# An antibody Fv against a streptococcal DNA-binding protein

How does an antibody grip a surface where charged side chains, hydrophobic side chains and exposed backbone lie close together? This site on a DNA-binding protein from Streptococcus poses that problem across helices and a short connecting loop. Covering hydrophobic groups is generally favorable, but polar groups that lose their water need new partners.

The target sequence is: MRKRSLREIRKHRRLTQEELALQTGISIRTIARYEKDVAMLRRAKYEKLRLIAAALSVSVDDIFLDDTSVFMKLKH

The starting heavy and light variable domains are: VH: QVQLVQSGAEVKKPGASVKVSCKAFGYTFTSNLIHWVRQAPGQGLEWVGWINVKLGNTKYAQKFQGRVTMTRDTSISTAYMELSRLRSDDTAVYYCARYALRDGGLFFDVWGQGTMVTVSS VL: DIQMTQSPSSVSASVGDRVTIACRASQDVGYRVNWYQQRPGKAPQLLIYAASKLQSGVPSRFSGSGSGTDFTLTINSLQPEDFATYYCQQVDVYPLTFGGGTKLEIK

Here is the predicted structure of the unmutated complex.
């Protein structure tokens, strides 16, 4: 199954960045940076990635992070 | 009518703990974060933290980390803030507030009436 | 942390006057600034969100403007019920921070 970018998943779920910020409690500035800079998203704490995935009704594994070692770390 | 109703005033001694409740009415409780804000007598507003009432996770201002615990009970639409190891400079009115979204803006649109917590010997 | 510096700290004005309250953010916060009114002994109430948008039920004599670091709240025909303290707030990053407040006294 093809992994999708955070922006693709969010748009597929028809959520704005503001709605994602509201549902996760992550600041709007941070969500915007995560969508713009995949390296920032890759370095995010697992708890933040888990919150984002839960709000979008996906698993952390469904999110493209552009580094397989990071995926192994985030599955926990 | 959307409303947040808080528990009554508390008088505590230094070193004790206090737990303030905030009951939500007139909206889906799990659709919004609940934030806590305090105001010392004659002073401005200070953000304490938030709880995601759907998921249970929290974020606290650094100065309260280790002393504050925010929880909720979704079955009765109630959020809680507990502050431990109280000291006299914790004397304040504590507010809960609903964090809402409209037209791309995030804000506190509904506030509880406030709970006065007095810490004195 | 983003400091919100509010000025003046207090102002005394007459009914019918135009009053302007300023708020400066220590960093660019875009339009993510709100204004609250707090009457004595009461919880704050939302007046303005997203720098310039009026909350439902707020009289049109209130207006907000600004972006980036400089924001203003204007009351265009001061009424006796406008006696209160006013706070700006940024919601761009955590911790959420408020200005120090402006106490408005009616002469």
């Amino acid at each position: 199954m093809r992994k999708r970018s955070l922006r693709e998943i969010r748009k597929h779920r028809r959520l704005t960045q503001e709605e994602l910020a509201l549902q996760t409690g992550i600041s709007i500035r941070t969500i915007a940076r995560y969508e713009k800079d995949v390296a920032m998203l890759r370095r995010a704490k697992y708890e933040k990635l888990r919150l984002i995935a839960a709000a979008l009704s996906v698993s952390v594994d469904d999110i493209f992070l552009d580094d397989t070692s990071v995926f192994m770390k985030l599955k926990h | 009518q959307v409303q947040l109703v808080q528990s009554g005033a508390e008088v505590k001694k230094p070193g004790a703990s206090v737990k303030v409740s905030c009951k939500a009415f007139g909206y889906t409780f799990t659709s919004n974060l609940i934030h806590w804000v305090r105001q010392a007598p004659g002073q401005g507003l200070e953000w304490v933290g938030w709880i995601n009432v759907k998921l249970g996770n929290t974020k606290y201002a650094q100065k309260f980390q280790g002393r504050v615990t925010m929880t909720r009970d979704t079955s009765i639409s109630t959020a809680y803030m507990e502050l431990s190891r109280l000291r006299s400079d914790d004397t304040a009115v504590y507010y809960c507030a609903r964090y809402a979204l409209r037209d791309g803006g995030l804000f506190f649109d509904v506030w509880g009436q406030g709970t006065m917590v007095t810490v004195s010997s | 942390d983003i400091q919100m510096t509010q000025s003046p700290s207090s102002v005394s004005a007459s009914v019918g006057d135009r009053v302007t309250i300023a708020c400066r953010a220590s960093q660019d916060v875009g339009y993510r600034v709100n204004w609250y009114q707090q009457r004595p002994g009461k919880a704050p109430q939302l007046l303005i969100y997203a720098a310039s948008k009026l909350q439902s039920g707020v009289p049109s004599r209130f207006s907000g403007s600004g972006s980036g670091t400089d924001f203003t709240l204007t009351i265009n025909s001061l009424q006796p019920e406008d006696f209160a303290t006013y706070y700006c707030q940024q919601v761009d990053v955590y911790p959420l921070t408020f200005g120090g407040g402006t106490k408005l006294e009616i002469k």

However plausible they seem, all structures and binding effects here are computed, not measured. Residues are numbered sequentially along each chain, not by an antibody scheme. Each mutant is made from the best design so far, called the template, and compared with it.

## The surface around target Glu18

Q: Is the light R32Y mutant a stronger binder than the starting template?

A: Yes, it is predicted to be stronger. Light Arg32, in CDR-L1, rests against target Ile28. Tyrosine keeps that contact and adds a hydrogen bond to target Glu18. Its ring probably suits the hydrophobic isoleucine better than a charged side chain does, while its hydroxyl serves the nearby acid. This mutant becomes the template.

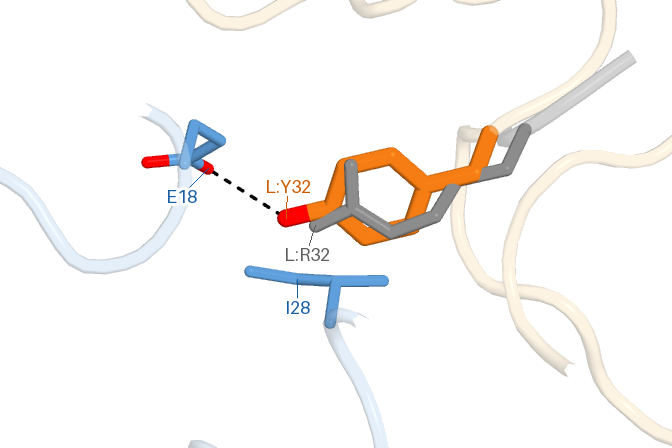
Light R32Y is shown beside target Glu18 and Ile28, with the old side chain gray, the new one orange and target residues blue. Throughout, dashed lines are the polar contacts of just the one model drawn; the description keeps to bonds found in a majority of the models.

Q: Should I prioritize heavy L106W when choosing which binders to make?

A: No, deprioritize it; predicted binding falls sharply. Heavy Leu106, in CDR-H3, lies against target Glu18 and Leu22. With tryptophan, the complex cannot be modelled reliably, so the new contacts are unknown. The double ring may be too large for a space that leucine fits.

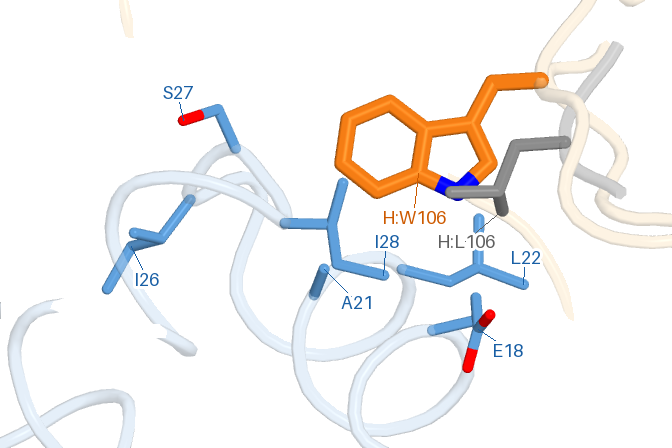
Heavy L106W is shown among target Glu18, Ala21, Leu22 and Ile28.

Q: Is binding preserved, improved, or reduced following heavy N52S?

A: It is predicted to be greatly reduced. Heavy Asn52, in CDR-H2, hydrogen bonds to the backbone of target Gln23, whereas the mutant has no dependable placement on the target. Serine is also polar, but it is shorter and may not reach a backbone group held in a helix.

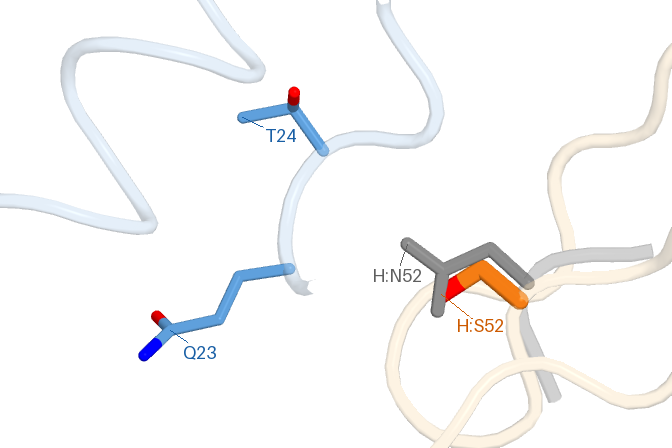
Heavy N52S appears beside target Gln23 and Thr24.

## The light chain along target Gly25 to Ile28

Q: Does light V91Y make a stronger binder than the template?

A: No, it is predicted to be weaker. Light Val91, in CDR-L3, only grazes target Ile28. Tyrosine makes fuller contact, and heavy Leu106 now reaches that isoleucine too. These added contacts do not explain the loss, though accommodating the ring might strain the surrounding loops.

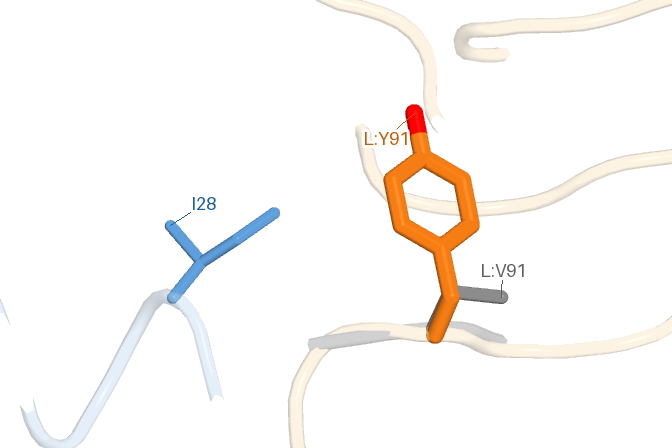
Light V91Y is drawn with target Ile28.

Q: Does light Y32A deserve priority among the binders to make?

A: No; computed binding drops steeply. Light Tyr32 hydrogen bonds to target Glu18 and covers target Ile28, and the alanine mutant yields no trustworthy bound structure. A methyl group presumably does neither job. Tyrosine thus outperforms both arginine and alanine, suggesting that this position rewards a ring with a polar tip.

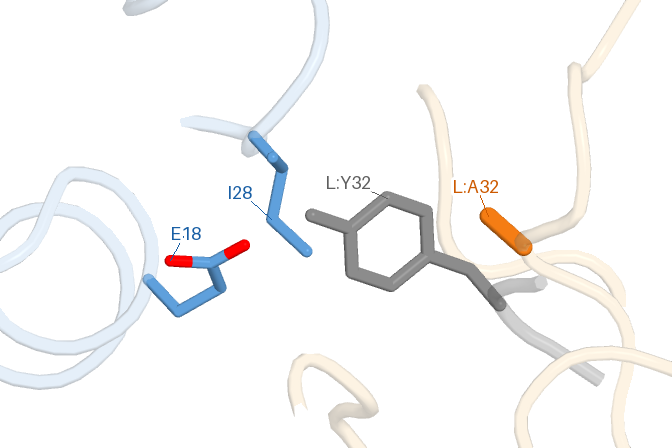
Light Y32A is shown with target Glu18 and Ile28.

Q: Does light Y94R preserve, improve, or reduce binding?

A: It greatly reduces predicted binding. Light Tyr94, in CDR-L3, lies along target Gly25 and Ser27 and hydrogen bonds to the glycine's backbone. How the arginine mutant would sit is uncertain. Arginine can donate hydrogen bonds, but its flexible, charged chain is probably a poor substitute for a flat ring against this loop.

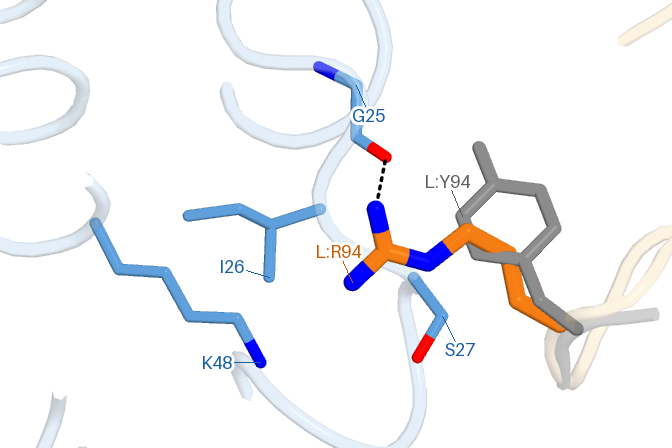
Light Y94R appears with target Gly25, Ile26, Ser27 and Lys48.

## Target Arg29 and the Gly25 loop

Q: Is the light D92F mutant a stronger binder than the template?

A: Yes, it is modelled as stronger. Light Asp92, in CDR-L3, contacts target Arg29 and forms a salt bridge with it, and their backbones share a hydrogen bond. Phenylalanine keeps the contact and the backbone bond, gives up the salt bridge and reaches target Ile28. Hydrogen bonds to target Arg29 from light Gln27 and the backbone of light Asp28 also disappear.

Covering the isoleucine apparently outweighs these polar losses, perhaps because exposed polar groups can bond to water instead. The template now carries light R32Y+D92F.

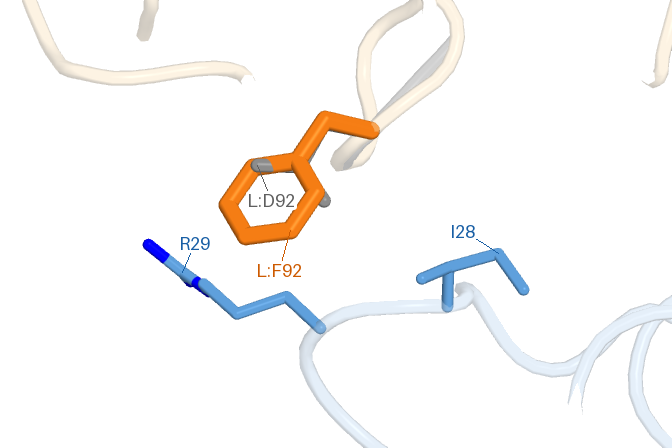
Light D92F is drawn beside target Ile28 and Arg29.

Q: Should heavy W50V be high on my list to make?

A: No; expected binding falls a long way. Heavy Trp50, in CDR-H2, rests on target Gly25, where the lack of a side chain lets a broad ring approach the backbone. The valine mutant cannot be placed with confidence, and its short side chain probably leaves a gap.

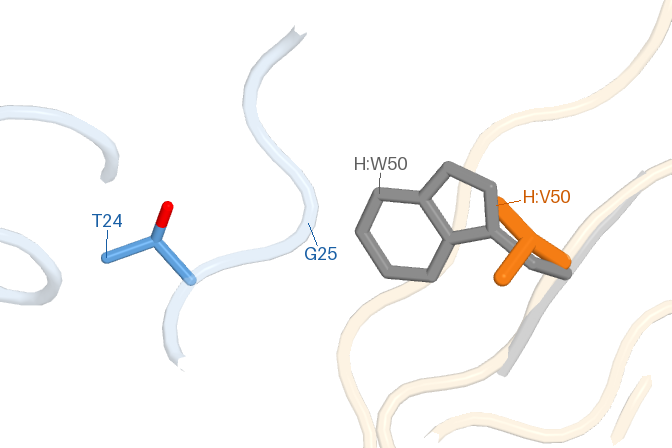
Heavy W50V is laid onto the template's pose beside target Thr24 and Gly25.

Q: Is binding preserved, improved, or reduced with heavy W50P?

A: It is greatly reduced in the prediction. Where heavy Trp50 meets target Gly25, proline makes no consistent contact with the target. Proline may also distort the local backbone, but since valine fares badly too, losing the large ring is the simpler explanation for both.

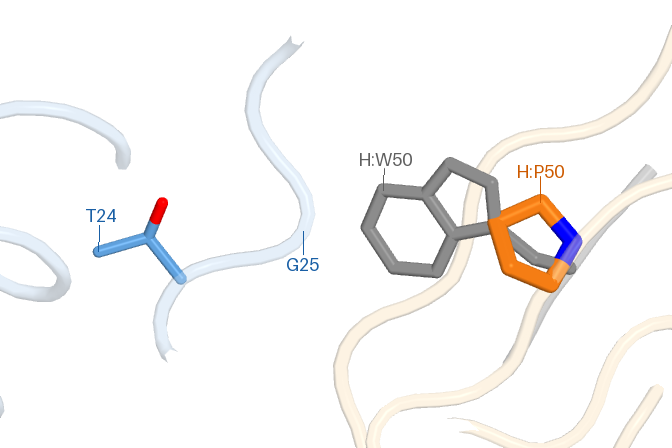
Heavy W50P is shown near target Thr24 and Gly25.

Q: Does the light V93D mutant bind more strongly than the template?

A: Yes, it is predicted to bind far more strongly. Light Val93, in CDR-L3, simply leans on target Arg29. Aspartate keeps that contact while adding a salt bridge to the arginine and a hydrogen bond to target Ser27. A short carboxylate seems well placed to serve both polar partners. The template becomes light R32Y+D92F+V93D.

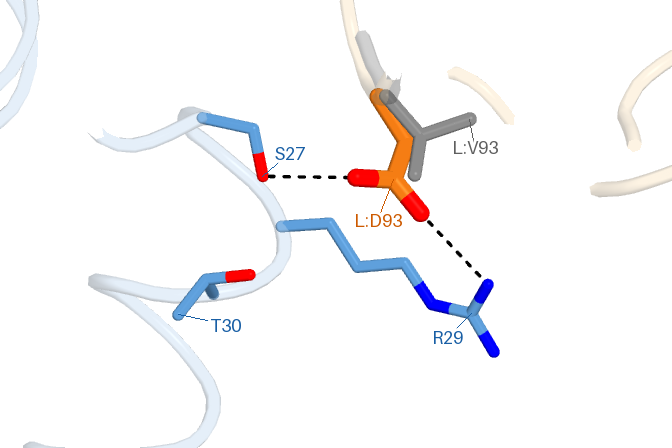
Light V93D appears with target Ser27, Arg29 and Thr30.

## Near target Leu51, Glu18 and Ile28

Q: Should I prioritize heavy N57R?

A: There is no particular reason to; predicted binding is about the same. Heavy Asn57, in CDR-H2, brushes target Thr24 and Leu51, and arginine lies more fully against the leucine. The cost of restraining a long side chain may offset that contact. The template keeps asparagine.

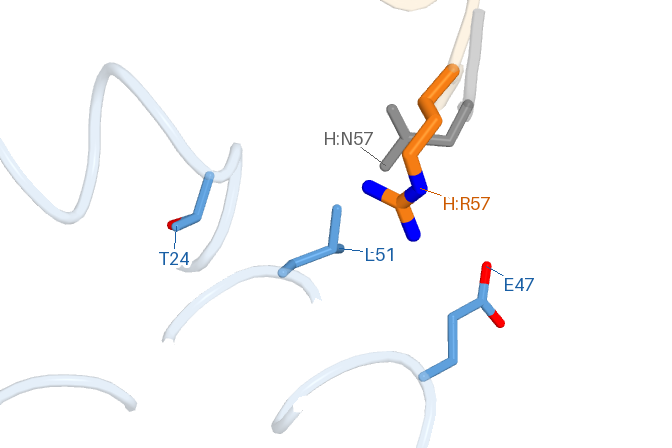
Heavy N57R is drawn with target Thr24, Glu47 and Leu51.

Q: Is binding preserved, improved, or reduced following heavy G104Y?

A: It is predicted to be roughly preserved. Heavy Gly104, in CDR-H3, scarcely meets target Glu18, while tyrosine settles against target Thr16 and Glu18. There appears to be room for a ring, but these polar neighbors may offer little reward for covering them. Glycine stays.

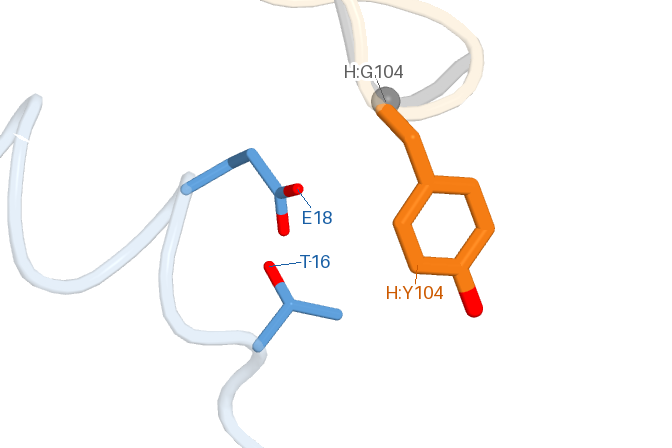
Heavy G104Y is shown beside target Thr16 and Glu18.

Q: Is the light V91A mutant a stronger binder than the template?

A: No, the two are about equivalent in the prediction. In this template light Val91 has no persistent target contact. Alanine just grazes target Ile28, and heavy Leu106 loses its contact with target Glu18. Taken with the tyrosine mutant, this suggests that light position 91 mainly needs to stay small. Valine is retained.

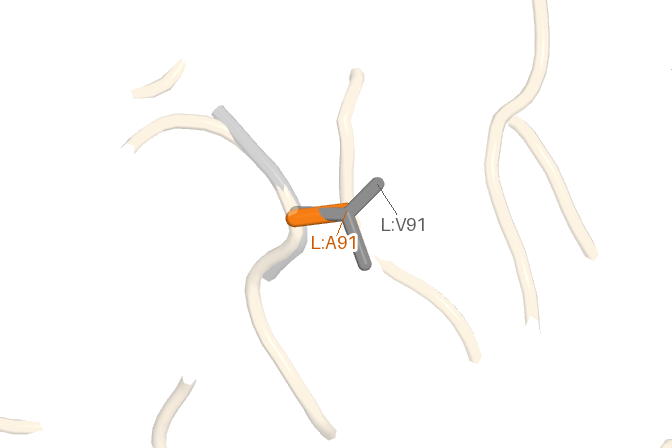
Light V91A is shown with no target residue close enough to draw.

Q: Should I favor heavy L55E when choosing what to make?

A: Not especially; computed binding is essentially unchanged. Heavy Leu55, in CDR-H2, has only glancing contact with target Leu51, and glutamate sits against it more fully. Tolerance of such different side chains suggests that this position contributes little. The mutation is not carried forward.

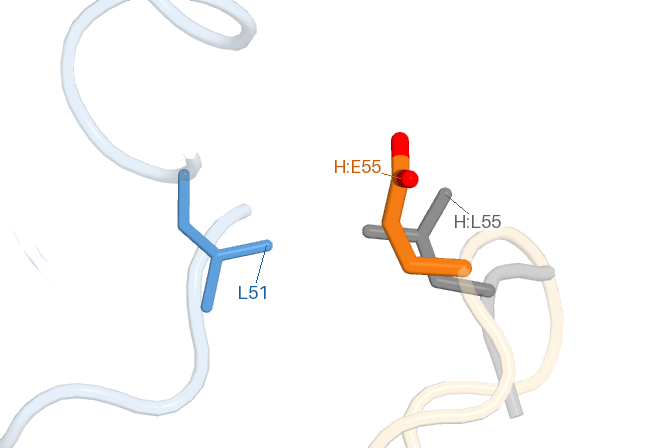
Heavy L55E appears next to target Leu51.

## CDR-L3 against target Ser27 to Arg29

Q: Does light F92T preserve, improve, or reduce binding?

A: It roughly preserves predicted binding. Like light Phe92, threonine contacts target Ile28 and Arg29 and keeps the backbone hydrogen bond to the arginine. The backbone of light Asp28 regains its bond to target Arg29, while light Asp93 loses its salt bridge and heavy Leu106 loses contact with target Ile28. These changes may balance, and an aromatic ring seems unnecessary here. The template keeps phenylalanine.

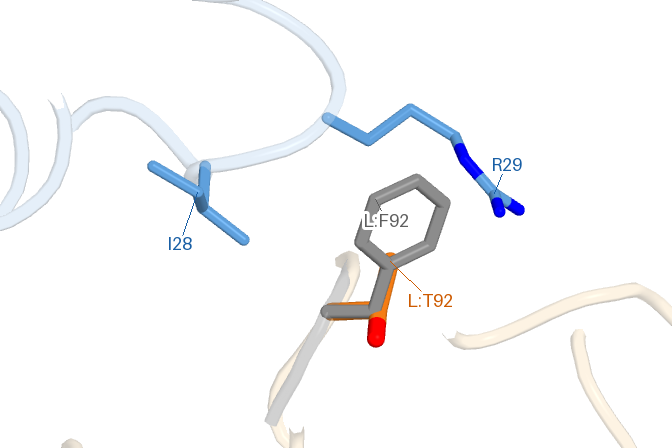
Light F92T is drawn with target Ile28 and Arg29.

Q: Does light F92E give a stronger binder than the template?

A: No, it is predicted to be far weaker. Glutamate keeps phenylalanine's contact and backbone bond with target Arg29 but loses target Ile28. It forms its own salt bridge to the arginine, while that of light Asp93 disappears.

The threonine mutant loses the same bridge without harm, so that alone is an unlikely cause. More probably, uncovering the isoleucine and placing two acids side by side are costly. Both acids tried at light position 92 miss target Ile28, and both rank below phenylalanine.

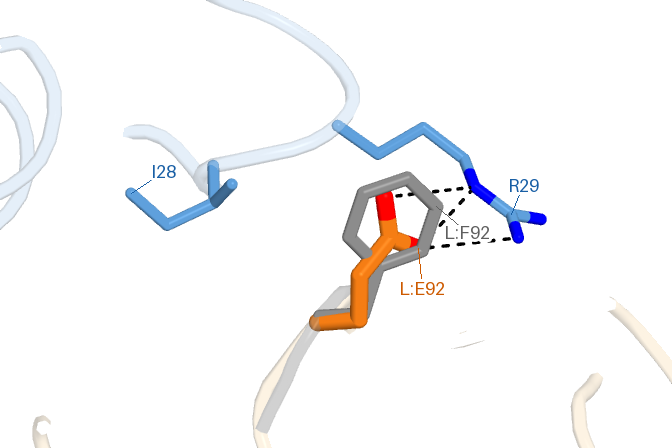
Light F92E is shown beside target Ile28 and Arg29.

Q: Should I prioritize light D93N?

A: No, deprioritize it; predicted binding falls. Asparagine keeps the hydrogen bond to target Ser27 and the contact with target Arg29, but cannot form the salt bridge of light Asp93. Because the two side chains are nearly the same shape, the comparison suggests that charge helps at this position.

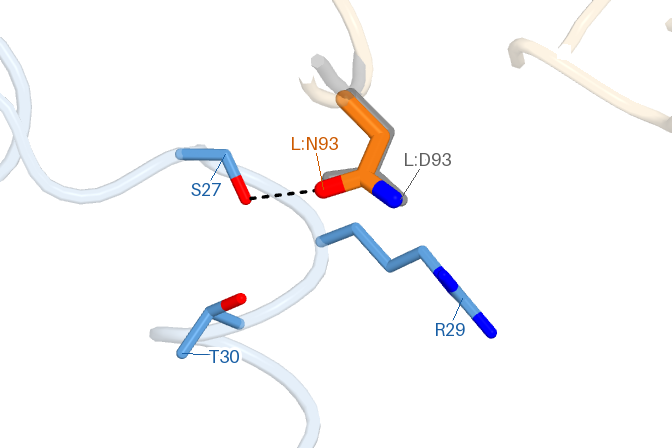
Light D93N appears with target Ser27, Arg29 and Thr30.

## The whole interface

The best design overall is light R32Y+D92F+V93D with the heavy chain unchanged. Its interface is modelled with confidence, and it is predicted to bind far better than the start.

Its sequences are: VH: QVQLVQSGAEVKKPGASVKVSCKAFGYTFTSNLIHWVRQAPGQGLEWVGWINVKLGNTKYAQKFQGRVTMTRDTSISTAYMELSRLRSDDTAVYYCARYALRDGGLFFDVWGQGTMVTVSS VL: DIQMTQSPSSVSASVGDRVTIACRASQDVGYYVNWYQQRPGKAPQLLIYAASKLQSGVPSRFSGSGSGTDFTLTINSLQPEDFATYYCQQVFDYPLTFGGGTKLEIK

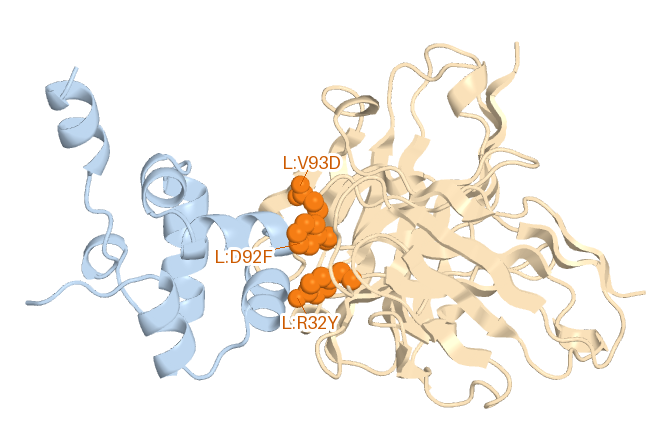
The whole complex is shown with the target pale blue, the binder pale orange and the side chains of light R32Y+D92F+V93D as orange spheres.

On the light chain, the predictions favor Tyr32 to span target Glu18 and Ile28, and Tyr94 to lie along the target's Gly25 loop. They favor an uncharged residue at light position 92 that reaches target Ile28, with phenylalanine and threonine about equal. The negative charge is best placed at light position 93, where aspartate meets both target Ser27 and Arg29.

On the heavy chain, they favor the broad ring of Trp50 over target Gly25, the amide of Asn52 at the backbone of target Gln23, and the moderate hydrophobic bulk of Leu106 against target Glu18, Leu22 and Ile28. Heavy Leu101 also contacts target Glu18, Glu19 and Leu22, and light Tyr31 hydrogen bonds to target Glu18, though no mutant tests either.

The extra contacts tried at heavy positions 55, 57 and 104 bring no clear predicted gain. The changes to avoid are shrinking heavy Trp50, heavy Asn52 or light Tyr32, replacing light Tyr94 with arginine, putting large rings at heavy position 106 or light position 91, placing an acid at light position 92, and neutralizing light Asp93.